Our target is shikimate kinase from Deinococcus, or possibly one domain of it: MALVLIGPVATGKTTLAKLLAAATGKPHVSLDDTRWIHYPEQGYRPEKARAFIEKQDFLGLAHYWHTFDLHNIRRTLEANPEGVLDFGGGHTLFFEGEEATALKALLEPHAVILVLPTKDREQSRKILRSRIHAQGEHPEEIYRLNDLMLDSTLNVELSNFVLYTEGESPEQSVQRILEFLRQDTSQL

We start from this 65-residue minibinder: SKSTLSKESLSFLKFLLKNVDGPTPSSSALMVLPDFSPDDQEQFLGSLDDEDREEVIEFLRERAQ

A model of the two together, with the target as the first chain:
Amino acid sequence: MALVLIGPVATGKTTLAKLLAAATGKPHVSLDDTRWIHYPEQGYRPEKARAFIEKQDFLGLAHYWHTFDLHNIRRTLEANPEGVLDFGGGHTLFFEGEEATALKALLEPHAVILVLPTKDREQSRKILRSRIHAQGEHPEEIYRLNDLMLDSTLNVELSNFVLYTEGESPEQSVQRILEFLRQDTSQL
Amino acid sequence: SKSTLSKESLSFLKFLLKNVDGPTPSSSALMVLPDFSPDDQEQFLGSLDDEDREEVIEFLRERAQ
Repeated sequence: MALVLIGPVATGKTTLAKLLAAATGKPHVSLDDTRWIHYPEQGYRPEKARAFIEKQDFLGLAHYWHTFDLHNIRRTLEANPEGVLDFGGGHTLFFEGEEATALKALLEPHAVILVLPTKDREQSRKILRSRIHAQGEHPEEIYRLNDLMLDSTLNVELSNFVLYTEGESPEQSVQRILEFLRQDTSQL
Repeated sequence: SKSTLSKESLSFLKFLLKNVDGPTPSSSALMVLPDFSPDDQEQFLGSLDDEDREEVIEFLRERAQ
């Protein structure tokens, strides 16, 4: 069984994934890394991504990358069926209809953890926007893309456990994930 | 610099690089960066602080092997 972390950018997923991998003895696998391997298998053209960035069409880039994401997820799971899989915030965007059904089927055998700051969506939005802004000034479109990730009903539907991290250490958050896994395996 | 990258495009590449989910750079920016012109790559590297610049340079060296 893989352990899958999903959620918006700036939720601390990578830090949690590394700690969870250490605690479970599973390998840490980043889908931001595996996309470099698997996107080309489906005809990814880097010059198209460059063109979207040059013309500041970041939504267009996100839609272009989406066309390869189901394949990247499938191949990454096939290669790492017992890993801790760290999804980039955009890897679950734009799944609808048959693609959403296929993604749900791929993730069904695995434990899927949705990582968010708080239960209050509008407070979470403020926290995430502030964290992104702390990196520097960004076009509003970048913040709006992360809002789409936060507001995703699919992410909630994919998840077995929603982790709220505000007010606790990453180590405390890992312990709550481990507690969930011990209890949930009796019900799978 | 002869770069054609806008401020917004540089900002997006930095957003991809920083991976605000953790302390380590994301490979997403590094996946696309080699396909930009040398002038655009130089402009991007020049826009980074010294720590981030060194990490990107080291990644590019490793990938080139």

The site on the target has a hydrophobic patch (I53, F58, L61, W65, I142), a loop running from P8 to G12, and a rim with charged residues such as R50, E137 and E141. The binder meets it with its first two helices and the loop between them. Everything we will see, structures and binding effects alike, is predicted by computation, not measured.

## Mutant 1: S11R

We begin with the binder's S11, in helix 1, which hydrogen-bonds to the target's H138 and the backbone of E137. S11R is predicted to boost binding, and gives us our working design. Arginine trades those bonds for a salt bridge with E137 and packing against E137 and P139. A long, positive side chain seems to suit this acidic edge.

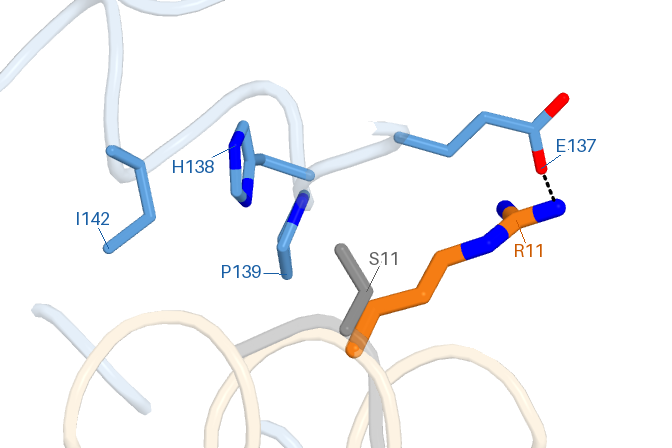
S11R beside E137, H138 and P139, with the old side chain gray, the new one orange and target residues blue. Only one of the repeated predictions is pictured each time, with dashes for its possible hydrogen bonds; the text goes by what most predictions agree on, which may be fewer bonds.

## Mutant 2: S9N, S26V, F36L

The binder's S9 packs against the target's I53 and hydrogen-bonds to its backbone, S26 grazes D32, and F36 rests on R50 and I53. With S9N, S26V and F36L together, the design ranks far worse. No reliable pose emerges. Disturbing two neighbors of I53 at once may be the trouble.

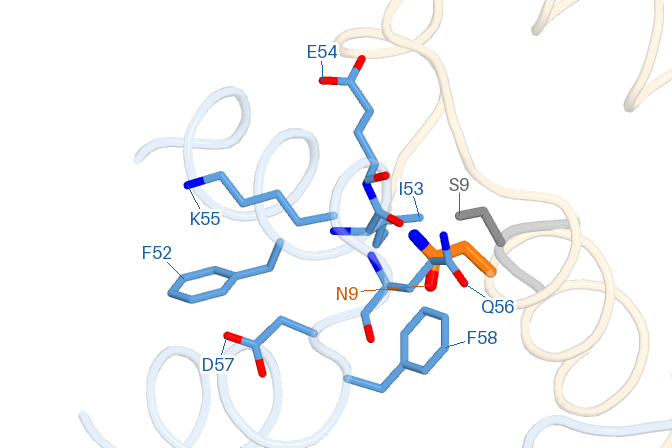
S9N near I53, E54 and Q56, overlaid on the earlier pose.

## Mutant 3: E8K, V20P, M31Y

Here the binder's E8 lies against the target's Q56 and F58, V20 against V9, A10 and Q135, and M31 against W36. The combination E8K, V20P and M31Y ranks better, so we keep all three. K8 adds packing on P139 and a salt bridge to E141, while Y31 stays on W36. P20 retains only V9, and the binder's K18 loses Q135. The charge reversal is an appealing explanation, but it isn't tested alone.

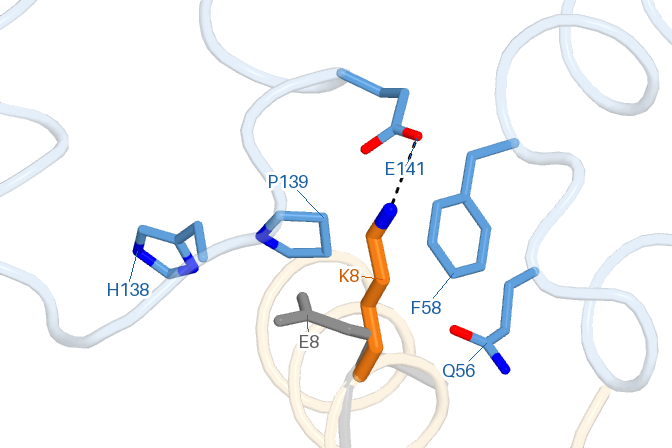
E8K with Q56, F58, P139 and E141.

## Mutant 4: N19P, Q43A, E54A

The binder's loop residue N19 just brushes the target's T14; its Q43 and E54, in helices 3 and 4, make no lasting contact. N19P, Q43A and E54A are predicted to be beneficial together, and join the working design. P19 only skims Q135, but K18 now hydrogen-bonds to Q135 through backbone, P20 packs against it, and L5 reaches the target's E54. Proline may stiffen the loop helpfully, though the alanines could contribute.

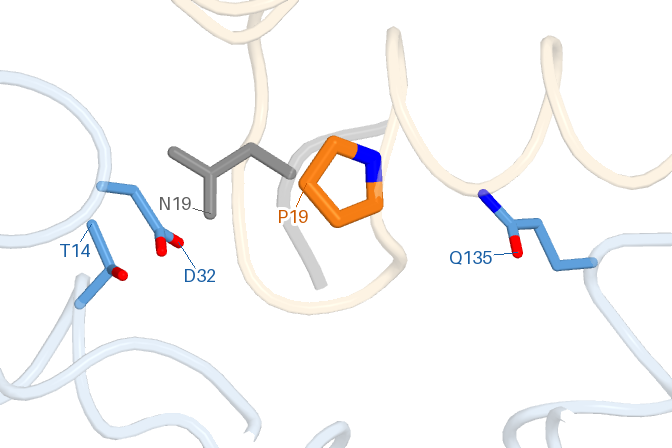
N19P with T14, D32 and Q135.

## Mutant 5: K8R, S9M, P19T

Now K8R alters the lysine paired with the target's E141, S9M the serine bonded to I53, and P19T the proline near Q135. Predicted binding diminishes sharply, and we get no trustworthy pose. Arginine preserves the charge, so I suspect the lost serine hydroxyl or a looser loop.

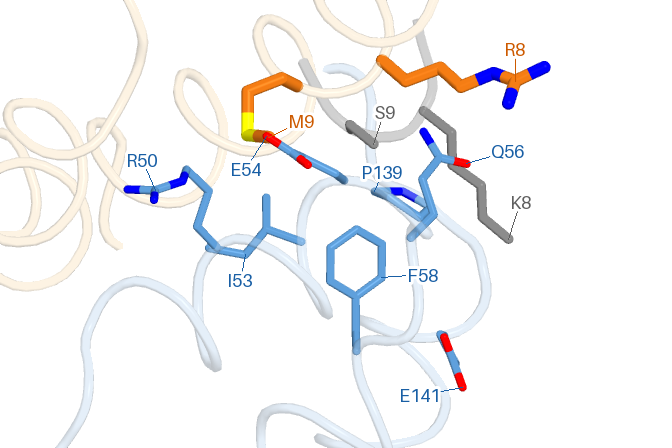
K8R and S9M near I53, Q56, F58 and E141.

## Mutant 6: D21W, Y31V, D35N

The binder's D21 hydrogen-bonds to the target backbone at A10, T11 and G12 and pairs with K13. Y31 sits on W36, and D35 forms a salt bridge with R50. Making D21W, Y31V and D35N is predicted to be strongly deleterious. The pose is uncertain, but both negative charges are gone, and tryptophan is an unlikely substitute for a small carboxylate nestled against backbone.

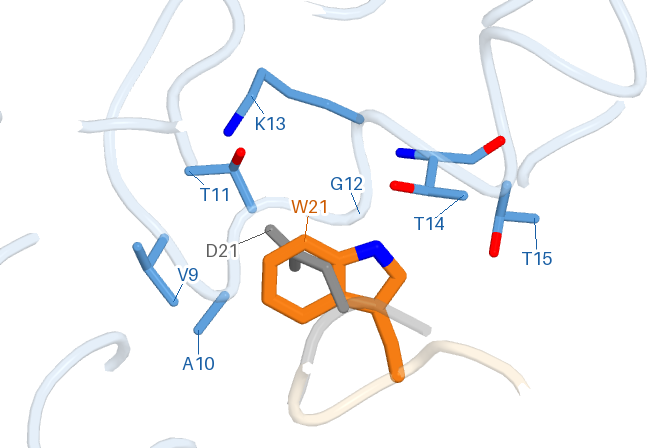
D21W by the target's V9 to T15 stretch.

## Mutant 7: L13I

What about simply swapping the leucine in helix 1 that packs on the target's I53 for its isomer? L13I ranks much worse. Isoleucine still touches I53, but the binder's D35 loses P46 and its salt bridge to R50. Branching close to the backbone may shift how the two helices sit.

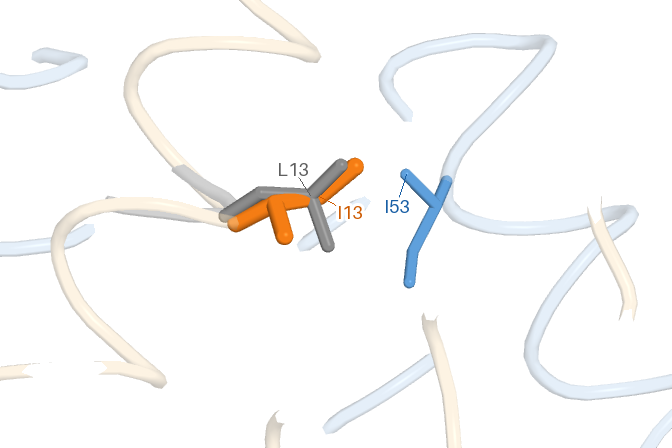
L13I next to I53.

## Mutant 8: K14N

K14, also in helix 1, has no persistent contact with the target. K14N is predicted to diminish binding greatly. Asparagine makes none either, but elsewhere the binder's L5 loses the target's E54, K18 loses its bond to Q135, and D21 its salt bridge to K13. The effect looks indirect, perhaps because asparagine supports a helix poorly.

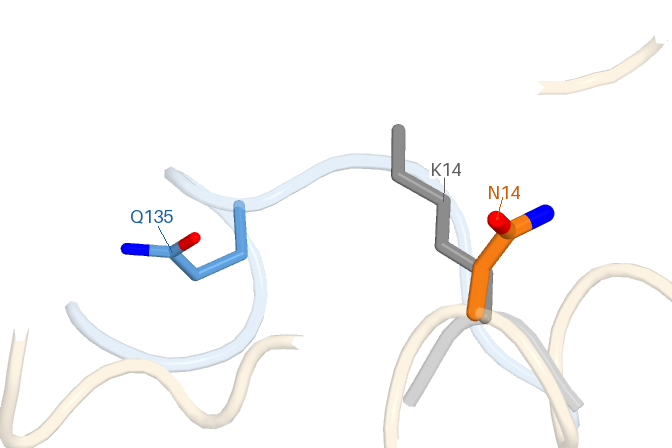
K14N with Q135.

## Mutant 9: L5P, F15Y, D35M

The binder's L5 touches the target's E54, F15 packs on V9, H138 and I142, and D35 holds P46 and R50. L5P, F15Y and D35M together rank far worse. The pose changes: P5 and Y15 are out of contact, and M35 occupies the patch of I53, F58, L61 and W65. Replacing a charge with a greasy side chain may encourage this competing arrangement.

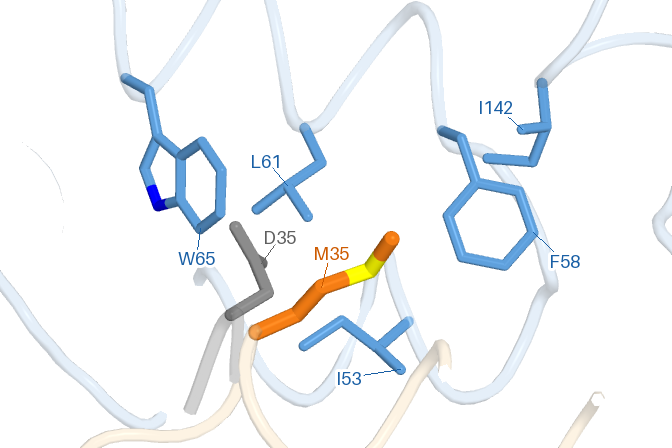
D35M with I53, F58, L61 and W65, the old binder overlaid on the new pose.

## Mutant 10: K14T, S28K, V32W

In helix 2, S28 packs on the target's W36, and V32 lightly touches W36 and I53. We combine S28K and V32W with K14T, at that noncontacting helix 1 position. The predicted effect is severely deleterious, with no dependable pose. Two big side chains could crowd W36, and losing K14 may again matter.

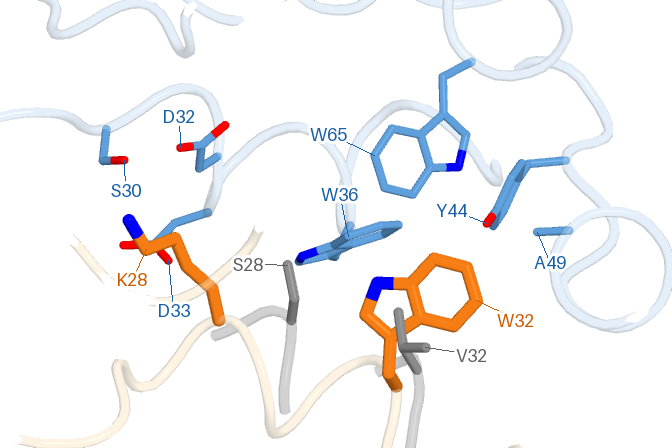
V32W and S28K near D32, W36 and W65.

## Mutant 11: K8L, S9D, P23D

K8L removes the partner of the target's E141, S9D replaces the serine on I53, and P23D changes a loop residue without steady contacts. This mutant ranks much worse and finds no convincing pose. Added negative charge may be unwelcome near the target's E54 and E141.

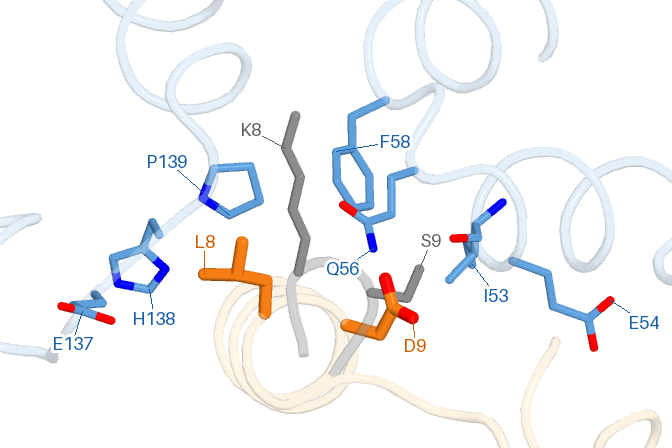
K8L and S9D near I53, E54, Q56 and F58.

## Mutant 12: K8I, R11K, F15I

Along helix 1, K8 pairs with the target's E141, R11 lies on E137, and F15 contacts V9, H138 and I142. K8I, R11K and F15I are predicted to diminish binding substantially. The binder settles differently, with I8 on G136 and neither K11 nor I15 engaged. Probably too much of this face has changed to hold the original placement.

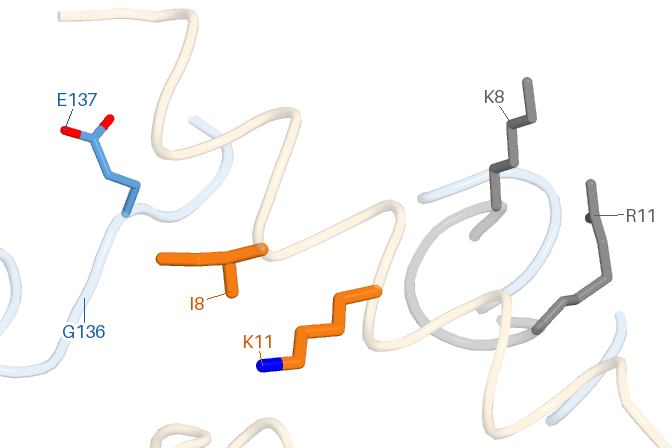
K8I and R11K with G136 and E137, the old binder overlaid on the new pose.

## Mutant 13: S6K, K8A, Y31L

The binder's S6 is only just in reach of the target's Q56, K8 spans Q56, F58, P139 and E141, and Y31 meets W36. With S6K, K8A and Y31L, the design ranks far worse. We have no reliable pose, but alanine cannot reach as lysine does, and leucine offers W36 no aromatic ring.

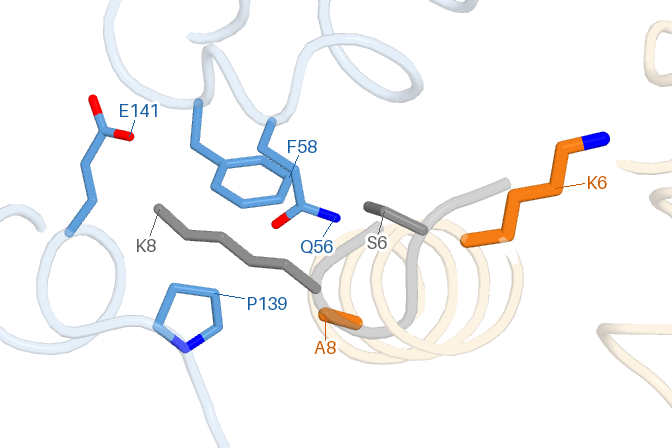
K8A and S6K near Q56, F58, P139 and E141.

## Mutant 14: F12R, P20L, P23Q

The binder's F12 sits among the target's I53, F58, L61 and I142. P20 touches V9, A10, I132 and Q135, while P23 makes no regular contact. F12R, P20L and P23Q are predicted to be highly deleterious, and the pose is unresolved. A charge in the hydrophobic patch is my first suspect, though the loop also loses two prolines.

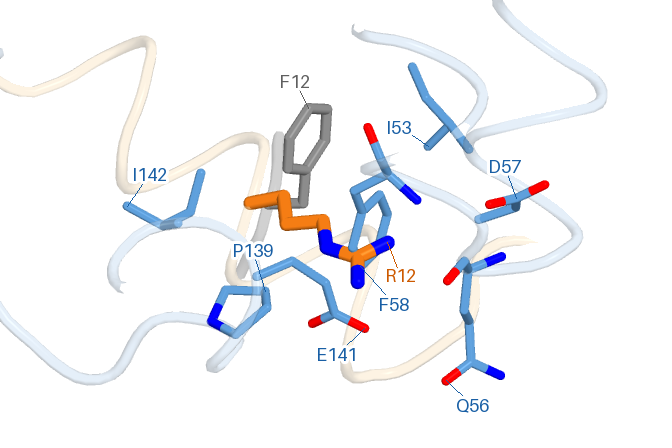
F12R near I53, F58 and I142, overlaid on the earlier pose.

## Mutant 15: S28T, S47T, E58K

We return to S28, on the target's W36, and make S28T along with S47T and E58K, at binder positions in helices 3 and 4 that lack steady contacts. This mutant ranks better and becomes the working design. T28 reaches W65 as well as W36, while the other two remain unengaged. The extra methyl group plausibly fills space by the tryptophans, though its effect isn't isolated.

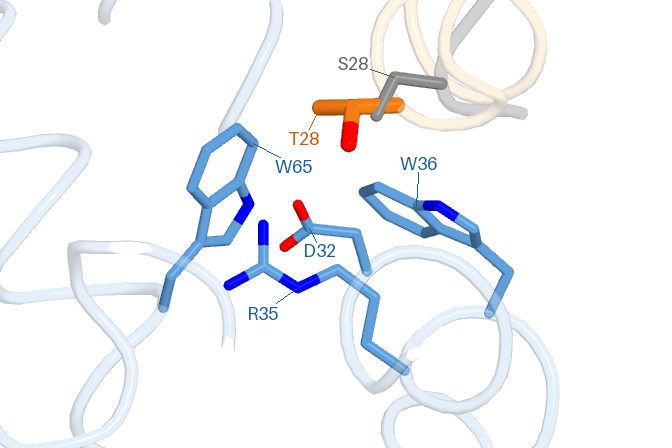
S28T with W36 and W65.

## Mutant 16: T4S, A29G, R63N

None of the binder's T4, A29 and R63 makes sustained contact with the target. For T4S, A29G and R63N, predicted binding diminishes steeply, leaving no credible pose. Contacts don't explain this; glycine might destabilize helix 2.

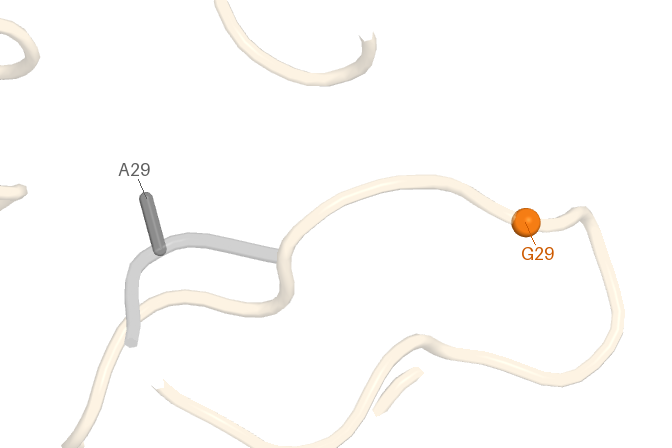
A29G overlaid on the earlier pose, with no target residue close enough to draw.

## Mutant 17: P34A

P34, in helix 2, has no steady partner on the target either. P34A is predicted to be neutral, so the working design stays as it is. Alanine also makes no contact, and the proline ring seems dispensable here.

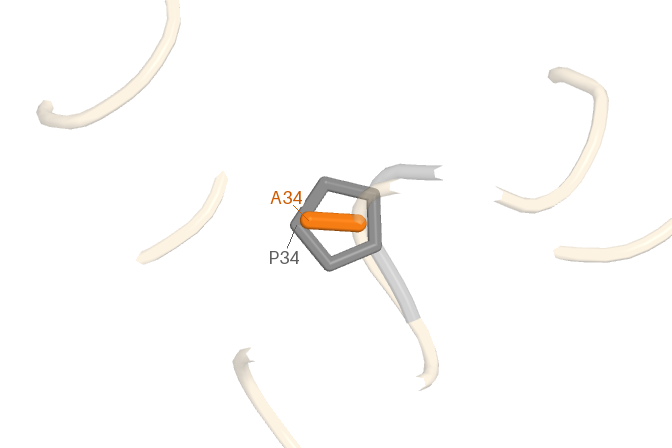
P34A, with no target residue close enough to draw.

## Mutant 18: A29G, G46K, R63N

A29G and R63N now come with G46K in helix 3, all at positions without lasting target contact. The result ranks far worse, and its pose is unreliable. The pair shared with mutant 16 is suspect, perhaps for weakening helices, but we cannot separate the two.

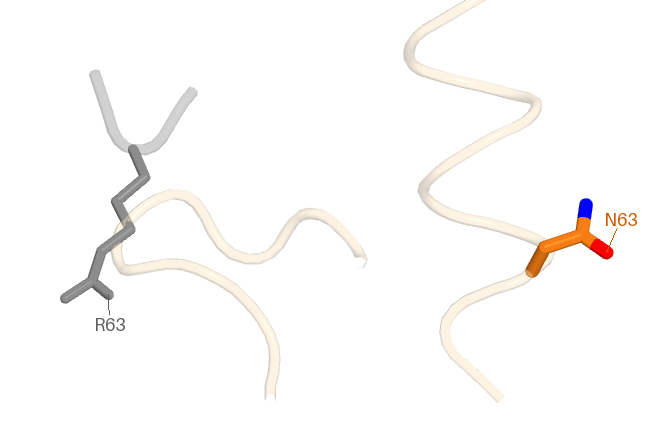
R63N overlaid on the earlier pose, with no target residue close enough to draw.

## What this target wants

Our best design is mutant 15, which carries forward the mutations of mutants 1, 3 and 4. It ranks far better than the start and has a confidently predicted interface: SKSTLSKKSLRFLKFLLKPPDGPTPSSTALYVLPDFSPDDQEAFLGTLDDEDRAEVIKFLRERAQ

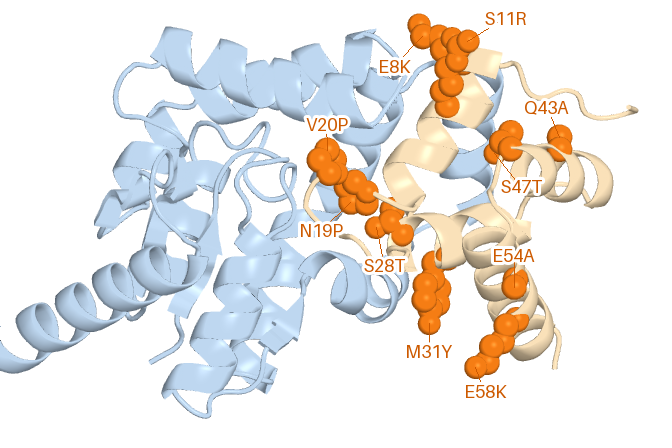
The final complex, with the target pale blue, the binder pale orange and side chains that differ from the start as orange spheres.

So what do the predictions favor? They favor a hydrophobic face on helix 1: F12 in the target's central patch, leucine at 13 against I53, F15 on H138 and I142, and L16 on W65. Beside it go long, positive side chains, K8 for E141 and R11 for E137, and a small hydroxyl at 9 for the backbone of I53.

In the binder's loop, they favor prolines at 19 and 20, and D21 against the target backbone from A10 to G12. Further along, S27 bonds to D32 and D33, T28, Y31 and V32 cover W36, D35 pairs with R50, and F36 packs on R50 and I53.

They disfavor isoleucine at 13 and asparagine at 14, each tested alone. From combined mutations, and so less certainly, they argue against a charge at 12, losing K8, S9 or the aspartates at 21 and 35, bulk at 28 and 32, and A29G with R63N. Even residues that never touch the target can matter, probably by holding the others in place.